Reading a nanobody interface on Cas2, one mutation at a time

The target is the CRISPR-associated endoribonuclease Cas2 from Actinomycetes, and the sequence shown may be one domain of it: MWAIVMFDLPVQTKEQRREATAYRHLLKDLGFQMVQLSVYARYSVTSATSLRLASTLSAYLPKGGEVRILRVTDRQWSQGFRFCNGDPSDIEQAPAPLLLF
The binder is a nanobody (VHH), and its starting sequence is: QVQLVESGGSLVQPGGSLRLSCAASGRTSSLKVVGWFRQAPGKEREFVAAILLKTGITNYADSAKGRFTLSRDNTKNTVYLQMNSLKPDDTAVYYCAAALEYLDPIIEGNYNYWGQGTQVTVSS

Co-folded model of the target and the binder:
């Protein structure tokens, strides 16, 4: 199961930019990788963590920001397409089972 | 083990200010979140505010927004709660708590370590 986090954070002021950077660091600390600007993904062995994740990301969302959290199956993820400069590219892979442990 | 010691609780007049401190000692490098809770006499303990130690991201209860400010000094392993515009309703024992994981900060069960509390009294 992959969790996909997409967000839109205000960045007009110096404080807002600092808060947006801090939110991206939080996502990385939670095990997310950036797949595109403001789009992060994390692999999870189970779906049982989805509510905890949603509560955590909501609790730390900067003022004026918006966040969306989607979940996709391993099959849906692997069937995705990625293009770079118009060329096909490999999609991000689930981590090895030992790394998930 | 981690130990948390709160300080700075006092008697203050309405409209006054206080700064509470939460000093952490022991194996503090694994701590990720510090939260403040309070308990008024006869009431349940309630969430006040939390701060992520690495990034400084904060979360404030509605009752604290605009009046209370969290800050951190990682060199002293200390978190500060600046409380301004204090009201009689802010009278409570204030507890510092610390968590080893990034979890929802308003849930008491997510915190691994608790201090003994410091009394704040707001009265004329």
């Amino acid at each position: 199961m992959w969790a996909i986090v997409m967000f839109d954070l205000p960045v007009q002021t110096k404080e807002q930019r600092r808060e947006a950077t801090a939110y991206r660091h939080l996502l990385k600390d939670l095990g997310f990788q950036m797949v595109q600007l403001s789009v992060y993904a994390r692999y999870s062995v189970t779906s049982a963590t989805s509510l905890r994740l949603a509560s955590t990301l909501s609790a730390y969302l900067p003022k004026g920001g918006e966040v969306r959290i989607l979940r996709v199956t391993d099959r849906q993820w692997s069937q995705g397409f990625r293009f770079c400069n118009g060329d096909p590219s490999d999609i991000e892979q689930a981590p090895a089972p030992l790394l998930l442990f | 083990q981690v130990q948390l010691v709160e300080s700075g609780g006092s008697l203050v007049q309405p409209g006054g200010s206080l700064r509470l401190s939460c000093a952490a000692s022991g194996r503090t490098s694994s701590l990720k979140v510090v939260g403040w809770f309070r308990q008024a006499p006869g009431k349940e303990r309630e969430f006040v505010a939390a701060i992520l130690l690495k990034t400084g991201i904060t979360n404030y209860a509605d009752s604290a927004k605009g009046r209370f400010t969290l800050s951190r000094d990682n060199t002293k392993n200390t978190v500060y709660l600046q409380m301004n515009s204090l009201k009689p309703d802010d009278t409570a024992v204030y507890y510092c708590a610390a968590a080893l994981e990034y979890l929802d900060p308003i849930i008491e069960g997510n915190y691994n370590y608790w201090g003994q509390g410091t009394q704040v009294t707001v009265s004329s």

Cas2 is best known for working with Cas1 when bacteria and archaea store fragments of foreign DNA. The site considered here lies mostly on target helices. One stretch offers E19, A22, Y23, H25, L26, D29 and L30; another offers R52, S55, T56, A59 and Y60, with P62 in a nearby loop. It is a largely greasy surface with a few charges, notably the acids E19 and D29. Binder residues are numbered sequentially along the chain shown, not by an antibody scheme.

Every structure and every outcome below comes from a structure prediction model; nothing here has been measured at the bench. For the starting nanobody, the model does not settle on a trustworthy placement against the target. Each variant is compared with the running best, which is at first the starting design.

Q: Position 57 of the binder lies in CDR2 and holds isoleucine, a greasy, branched side chain. Could I57S give the binder a tighter hold on the target?

A: No, a looser hold is predicted, and the running best stays as it is. Neither version has a reliable placement, so no contacts can explain the result. Serine is smaller and polar, and the loss of greasy surface may be what hurts.

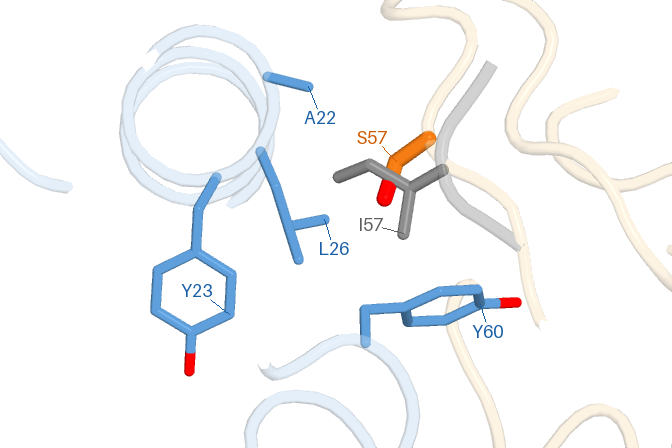
Close-up of I57S, with the old side chain in gray, the new one in orange and target residues A22, Y23, L26 and Y60 in blue. Here and below, any dashes link polar atoms that lie close in one sampled model; the description keeps to bonds found in a majority of the models.

Q: D104 sits in CDR3 and carries a negative charge. Which direction does the affinity for the target move with D104V, which swaps that charge for a small greasy group?

A: Nowhere, by this prediction; it stays about where it was, and the mutation is not carried forward. With no dependable placement before or after, the contacts are silent. The acid's charge does not seem to be needed here.

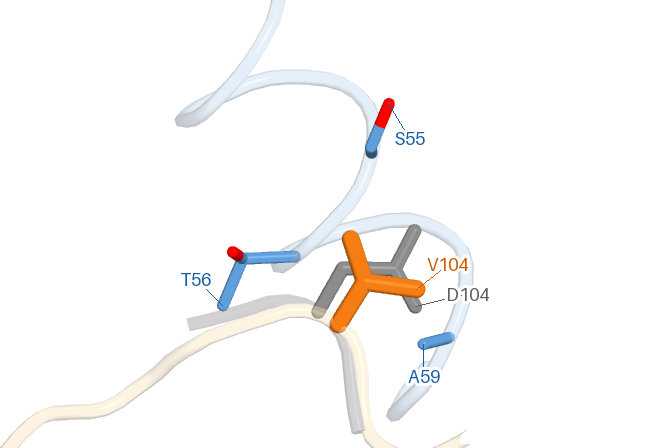
Close-up of D104V, with target residues S55, T56 and A59 drawn.

Q: Y102, also in CDR3, is a large aromatic residue. Does Y102R, which puts a long positive side chain there, disrupt the binder's association with the target?

A: Yes, association is predicted to be disrupted, and the running best stands. The model places neither version confidently, so the cause cannot be read from contacts. One possibility is that the position needs tyrosine's aromatic ring, which arginine lacks.

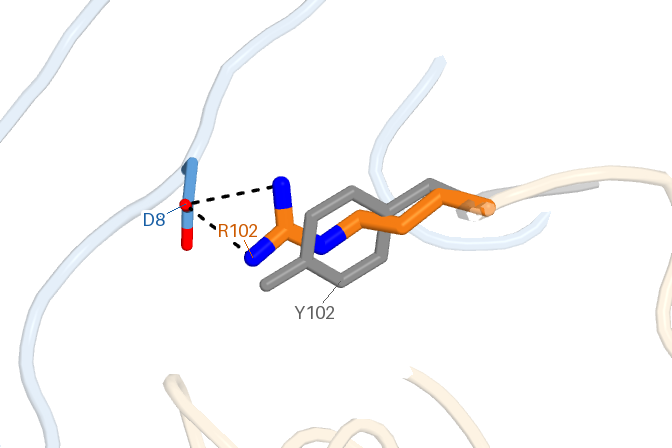
Close-up of Y102R, with the old binder laid onto the new pose and target residue D8 drawn.

Q: T58 in CDR2 has a hydroxyl group. Valine is close to it in size but has none. Is the T58V variant a weaker or stronger partner for the target?

A: Weaker, it appears from the prediction, so threonine is kept. Again there is no trusted placement on either side of the change. Since the two side chains are so alike in size, the missing hydroxyl is a reasonable suspect, though only that.

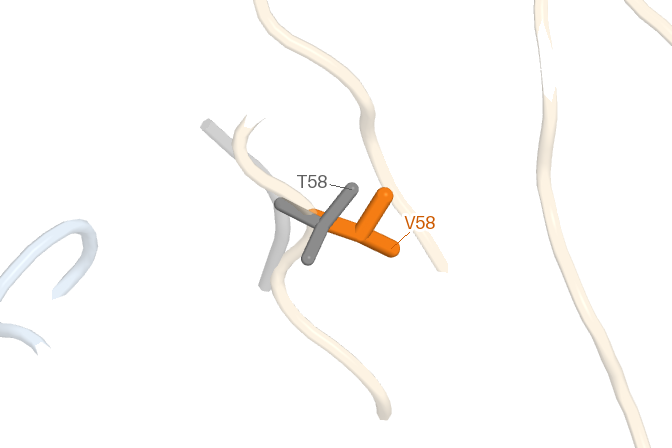
Close-up of T58V, where no target residue is near enough to be drawn.

Q: Back at position 57, could I57R, a long and positively charged replacement, cost the binder some of its grip on the target?

A: Yes, the grip is predicted to loosen, and isoleucine stays. No reliable contacts exist for either version. Arginine is bigger than isoleucine where serine was smaller, but both are polar, which fits the idea that this position prefers a greasy side chain.

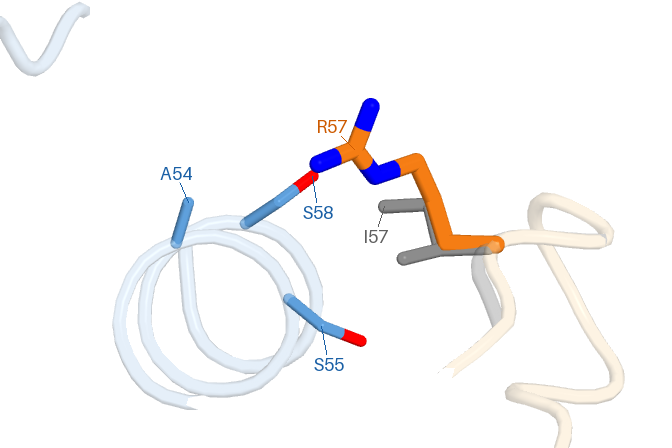
Close-up of I57R, with the old binder laid onto the new pose and target residues A54, S55 and S58 drawn.

Q: Lysine is positive like arginine, but slimmer and more flexible. Could Y102K give the binder a tighter hold on the target?

A: No, the predicted hold is looser, and the running best is unchanged. The placement is still unresolved, so the contacts offer no account. Lysine, like arginine, lacks the aromatic ring, and neither positive residue replaces tyrosine in the predictions.

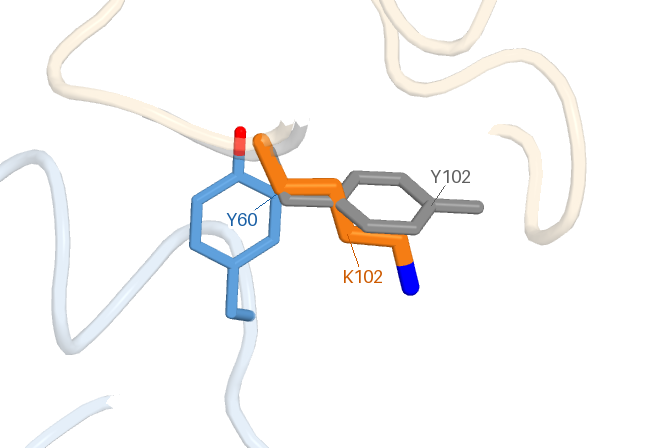
Close-up of Y102K, with the old binder laid onto the new pose and target residue Y60 drawn.

Q: Leucine has the same number of atoms as isoleucine but branches one carbon further out. Which direction does the affinity for the target move with I57L?

A: Upward, and by a large margin in the prediction; I57L becomes the running best. The model now places the binder with confidence, and L57 nestles against the target's E19, A22, Y23, L26 and Y60. A greasy side chain suits the nonpolar part of that pocket. Why leucine does so much better than isoleucine is less clear, because the earlier version had no dependable contacts to compare.

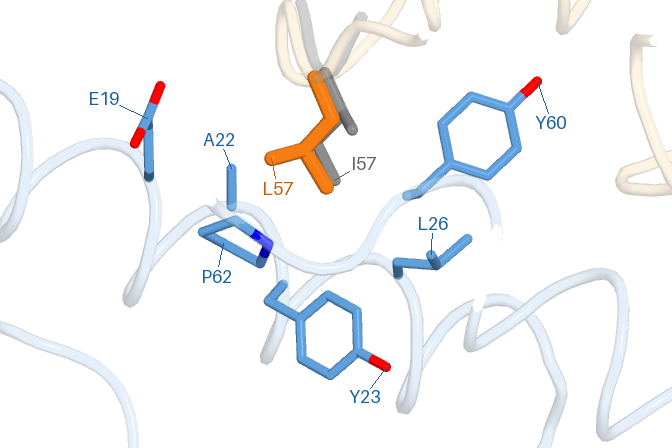
Close-up of I57L, with target residues E19, A22, Y23, L26, Y60 and P62 drawn.

Q: Does Y102D, which replaces the aromatic ring with a short acid, disrupt the binder's association with the target?

A: Yes, association is predicted to be badly disrupted, and Y102 is retained. In the running best, Y102 rests against the target's L26, D29 and L30, hydrogen-bonds to D29, and makes a backbone hydrogen bond to T56. With D102 the confident placement is gone. An acid offers little to two leucines and would probably be repelled by D29, which is also negative.

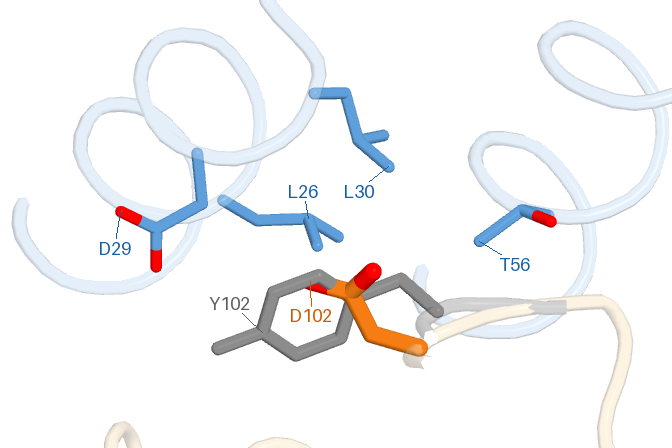
Close-up of Y102D, with target residues L26, D29, L30 and T56 drawn.

Q: L52 is a greasy residue in CDR2. Is the L52K variant, with a positive charge at that spot, a weaker or stronger partner for the target?

A: Weaker, it appears, and by a wide margin in the prediction; leucine stays. L52 lies against the target's L26 and Y60, and with lysine the model loses its trusted placement. A charged side chain is probably a poor match for the greasy surface that leucine covers.

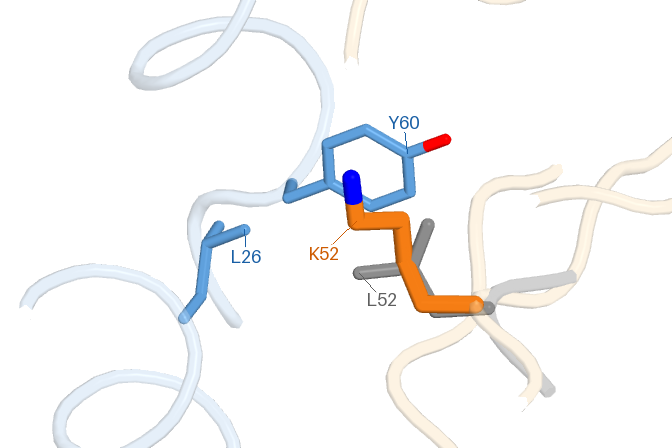
Close-up of L52K, with target residues L26 and Y60 drawn.

Q: L103 in CDR3 is greasy, while glutamine is similar in length but polar. Could L103Q cost the binder some of its grip on the target?

A: No, the grip is predicted to tighten greatly, and L103Q joins I57L in the running best. Yet the contacts change little: residue 103 touches the target's R52 before and after. Elsewhere, the binder's N59 gains contact with Y60, while L57 gives up E19. A polar side chain may suit charged R52 better than leucine does, but these contacts do not account for so large a gain.

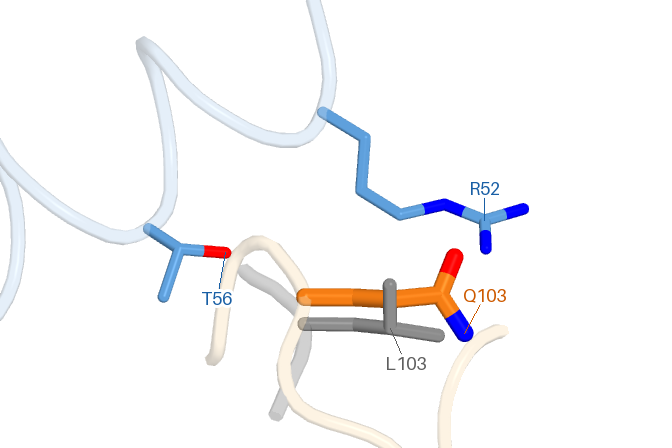
Close-up of L103Q, with target residues R52 and T56 drawn.

Q: A50, at the start of CDR2, has a very small side chain. Could A50V, a modest increase in greasy bulk, give the binder a tighter hold on the target?

A: No, a much looser hold is predicted, and alanine remains. A50 only grazes the target's Y60, whereas V50 presses properly against it, and D104 gains a backbone hydrogen bond to T56. The cost falls elsewhere: L57 loses Y23 and L26, and N59 loses Y60. The extra bulk may push neighboring residues out of place.

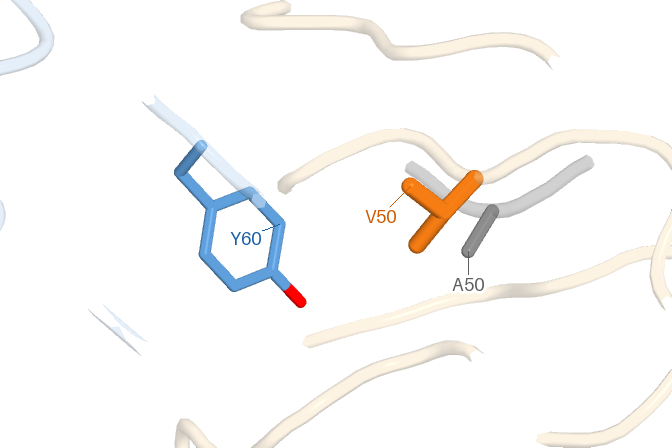
Close-up of A50V, with target residue Y60 drawn.

Q: Tryptophan is far larger and aromatic. Which direction does the affinity for the target move with A50W?

A: Downward, and steeply, in the prediction; the running best keeps A50. W50 also gains contact with Y60, L57 regains E19, and Q103 adds a backbone hydrogen bond to Y60. Against that, L52 loses L26, and L57 again loses Y23 and L26. As with valine, the likely problem is size: new contact at 50 comes with losses at the greasy core.

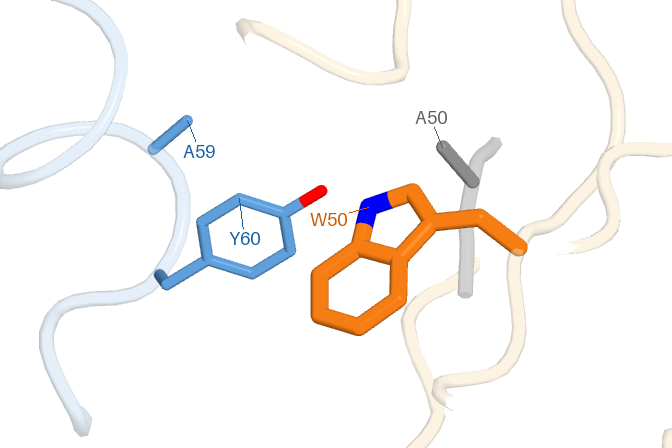
Close-up of A50W, with target residues A59 and Y60 drawn.

Q: T55 is a small polar residue in CDR2. Does T55H, which brings in a larger, aromatic, polar side chain, disrupt the binder's association with the target?

A: No, association is predicted to be promoted, and T55H is added to the running best. T55 touches the target's A22 and H25; H55 instead reaches H25, L26 and D29, and hydrogen-bonds to D29. L57 also regains E19. Y102 gives up its contact and hydrogen bond with D29, so H55 seems to take over that role, with extra reach as the probable advantage.

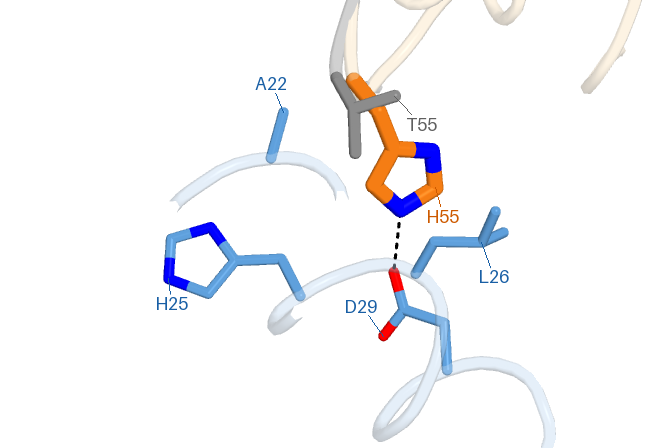
Close-up of T55H, with target residues A22, H25, L26 and D29 drawn.

Q: N59 in CDR2 has a polar amide side chain, and serine is a shorter polar alternative. Is the N59S variant a weaker or stronger partner for the target?

A: Apparently neither; the prediction is about level, and asparagine is kept. Either side chain hydrogen-bonds to the backbone of the target's A59 and rests against A59 and Y60. Serine is small but still polar, which is probably enough to preserve the interaction.

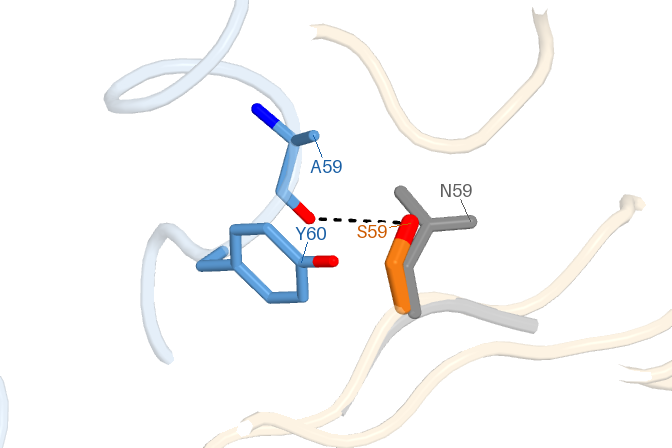
Close-up of N59S, with target residues A59 and Y60 drawn.

Q: Leucine keeps position 102 greasy but removes the aromatic ring. Could Y102L cost the binder some of its grip on the target?

A: Yes, the grip is predicted to loosen, and tyrosine stays. L102 still lies against the target's L26 and L30, but the backbone hydrogen bond from 102 to T56 is gone, with D104's backbone now making one instead. H55 gains A22 but loses its contact with D29, as does K54, and N59 loses Y60. Greasiness alone does not seem sufficient here; tyrosine's larger aromatic side chain may help hold the arrangement together.

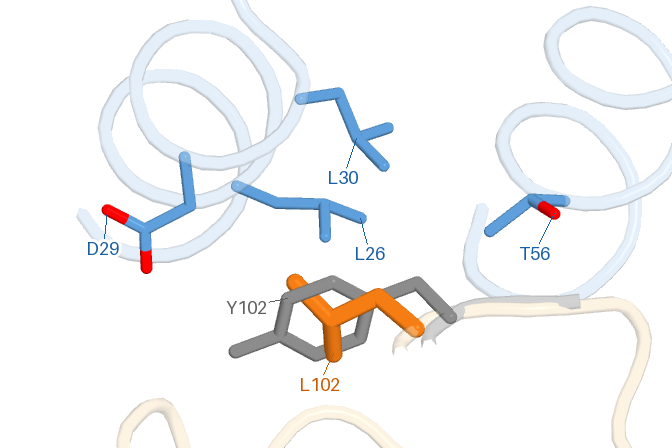
Close-up of Y102L, with target residues L26, D29, L30 and T56 drawn.

Q: Could L57Y, a bulkier aromatic side chain with a hydroxyl, give the binder a tighter hold on the target?

A: No, the predicted hold is far looser, and L57 remains. Leucine touches E19, A22, Y23, L26 and Y60 on the target, and with tyrosine the confident placement disappears. Tyrosine is probably too large for a spot that leucine fills well.

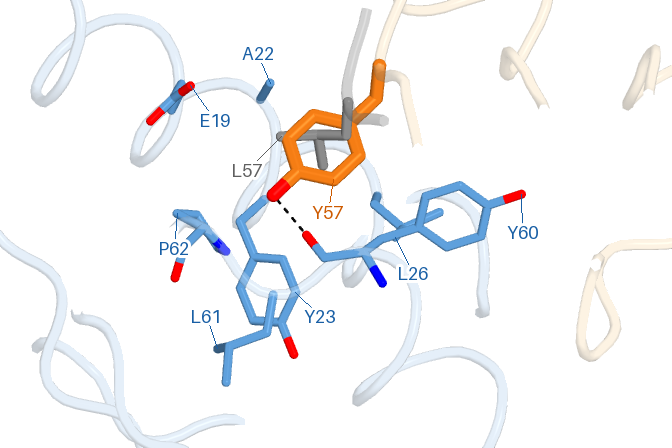
Close-up of L57Y, with target residues E19, A22, Y23, L26, Y60, L61 and P62 drawn.

Q: Tyrosine, like histidine, is aromatic and able to hydrogen-bond, but it is larger. Which direction does the affinity for the target move with H55Y?

A: Downward, in the prediction, so histidine is kept. Y55 retains H25, L26 and D29, including the hydrogen bond to D29, and even adds A22. However, K54 loses its contact with D29, L57 loses L26, and N59 loses Y60. The larger ring may crowd its neighbors, so that local gains are outweighed.

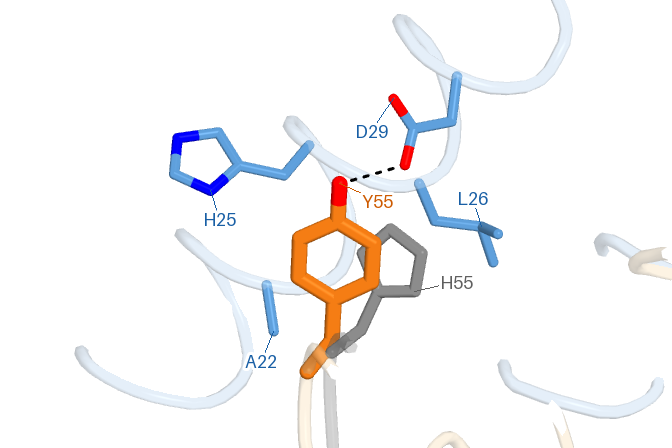
Close-up of H55Y, with target residues A22, H25, L26 and D29 drawn.

Q: Serine keeps threonine's hydroxyl but drops a methyl group. Does T58S disrupt the binder's association with the target?

A: No, association is predicted to be essentially unaffected, and threonine stays. Both side chains only skim the target's A59 and Y60, though L57 loses contact with L26. Serine keeps the hydroxyl that valine lacks, which fits the earlier suspicion about T58V.

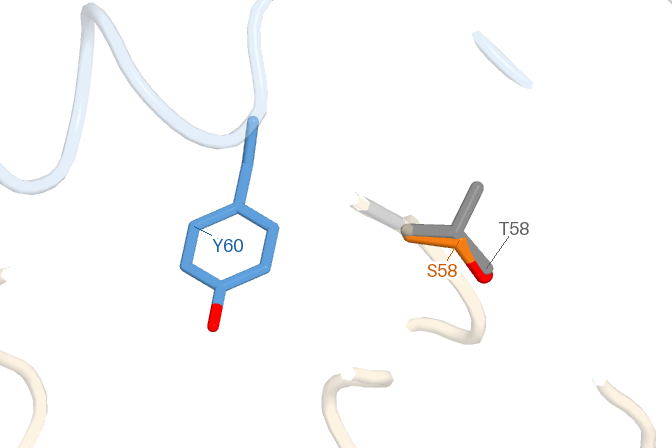
Close-up of T58S, with target residue Y60 drawn.

Q: Position 104 returns, this time with a small, uncharged polar residue. Is the D104S variant a weaker or stronger partner for the target?

A: Apparently neither, on this prediction, and the running best keeps D104. Aspartate and serine alike make only slight contact with the target's S55 and T56. That fits the D104V result: the charge seems to matter little.

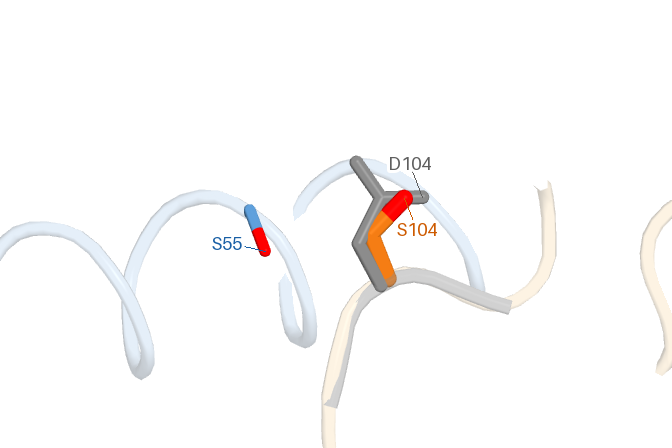
Close-up of D104S, with target residue S55 drawn.

The overall best is therefore the variant carrying I57L, L103Q and T55H together, predicted to be far better than the start: QVQLVESGGSLVQPGGSLRLSCAASGRTSSLKVVGWFRQAPGKEREFVAAILLKHGLTNYADSAKGRFTLSRDNTKNTVYLQMNSLKPDDTAVYYCAAALEYQDPIIEGNYNYWGQGTQVTVSS

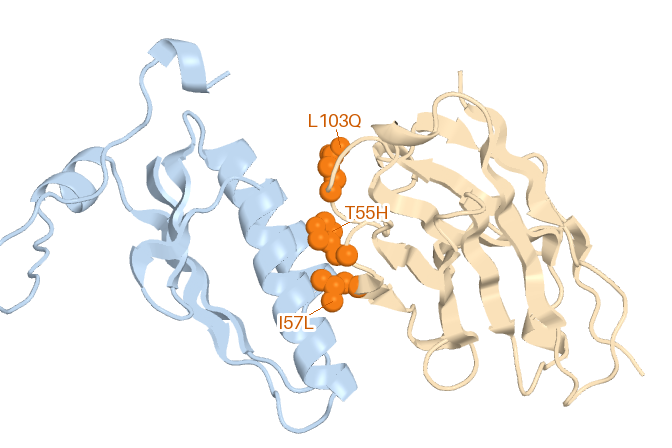
The whole final complex, with the target in pale blue, the binder in pale orange and the side chains that differ from the start as orange spheres.

What, then, does this target want from a binder? The predictions favor a greasy CDR2 core. L57 sits among E19, A22, Y23, L26 and Y60, and L52 covers L26 and Y60. At 57, leucine is preferred over serine, arginine, tyrosine and the original isoleucine; at 52, lysine is heavily penalized. Position 50 should stay small, since both valine and tryptophan there are predicted to cost far more than they bring.

Around the acid D29, the predictions favor a polar aromatic residue of moderate size: histidine at 55 does better than threonine or tyrosine. K54 forms a salt bridge with D29 in the final model, though no replacement tests it. At 102, tyrosine is favored over arginine, lysine, aspartate and leucine, so neither charge nor grease alone replaces it.

Near A59 and Y60, position 59 needs a side chain that can hydrogen-bond to the backbone of A59, and asparagine or serine will do. P105 touches the same two residues but is never varied. A hydroxyl at 58 looks worth keeping, though the valine result comes from a model without a trusted placement. Glutamine is strongly favored over leucine at 103, for reasons the contacts leave open, while 104 tolerates aspartate, valine or serine. Above all, avoid charge on the greasy patch and bulk where the fit is already close.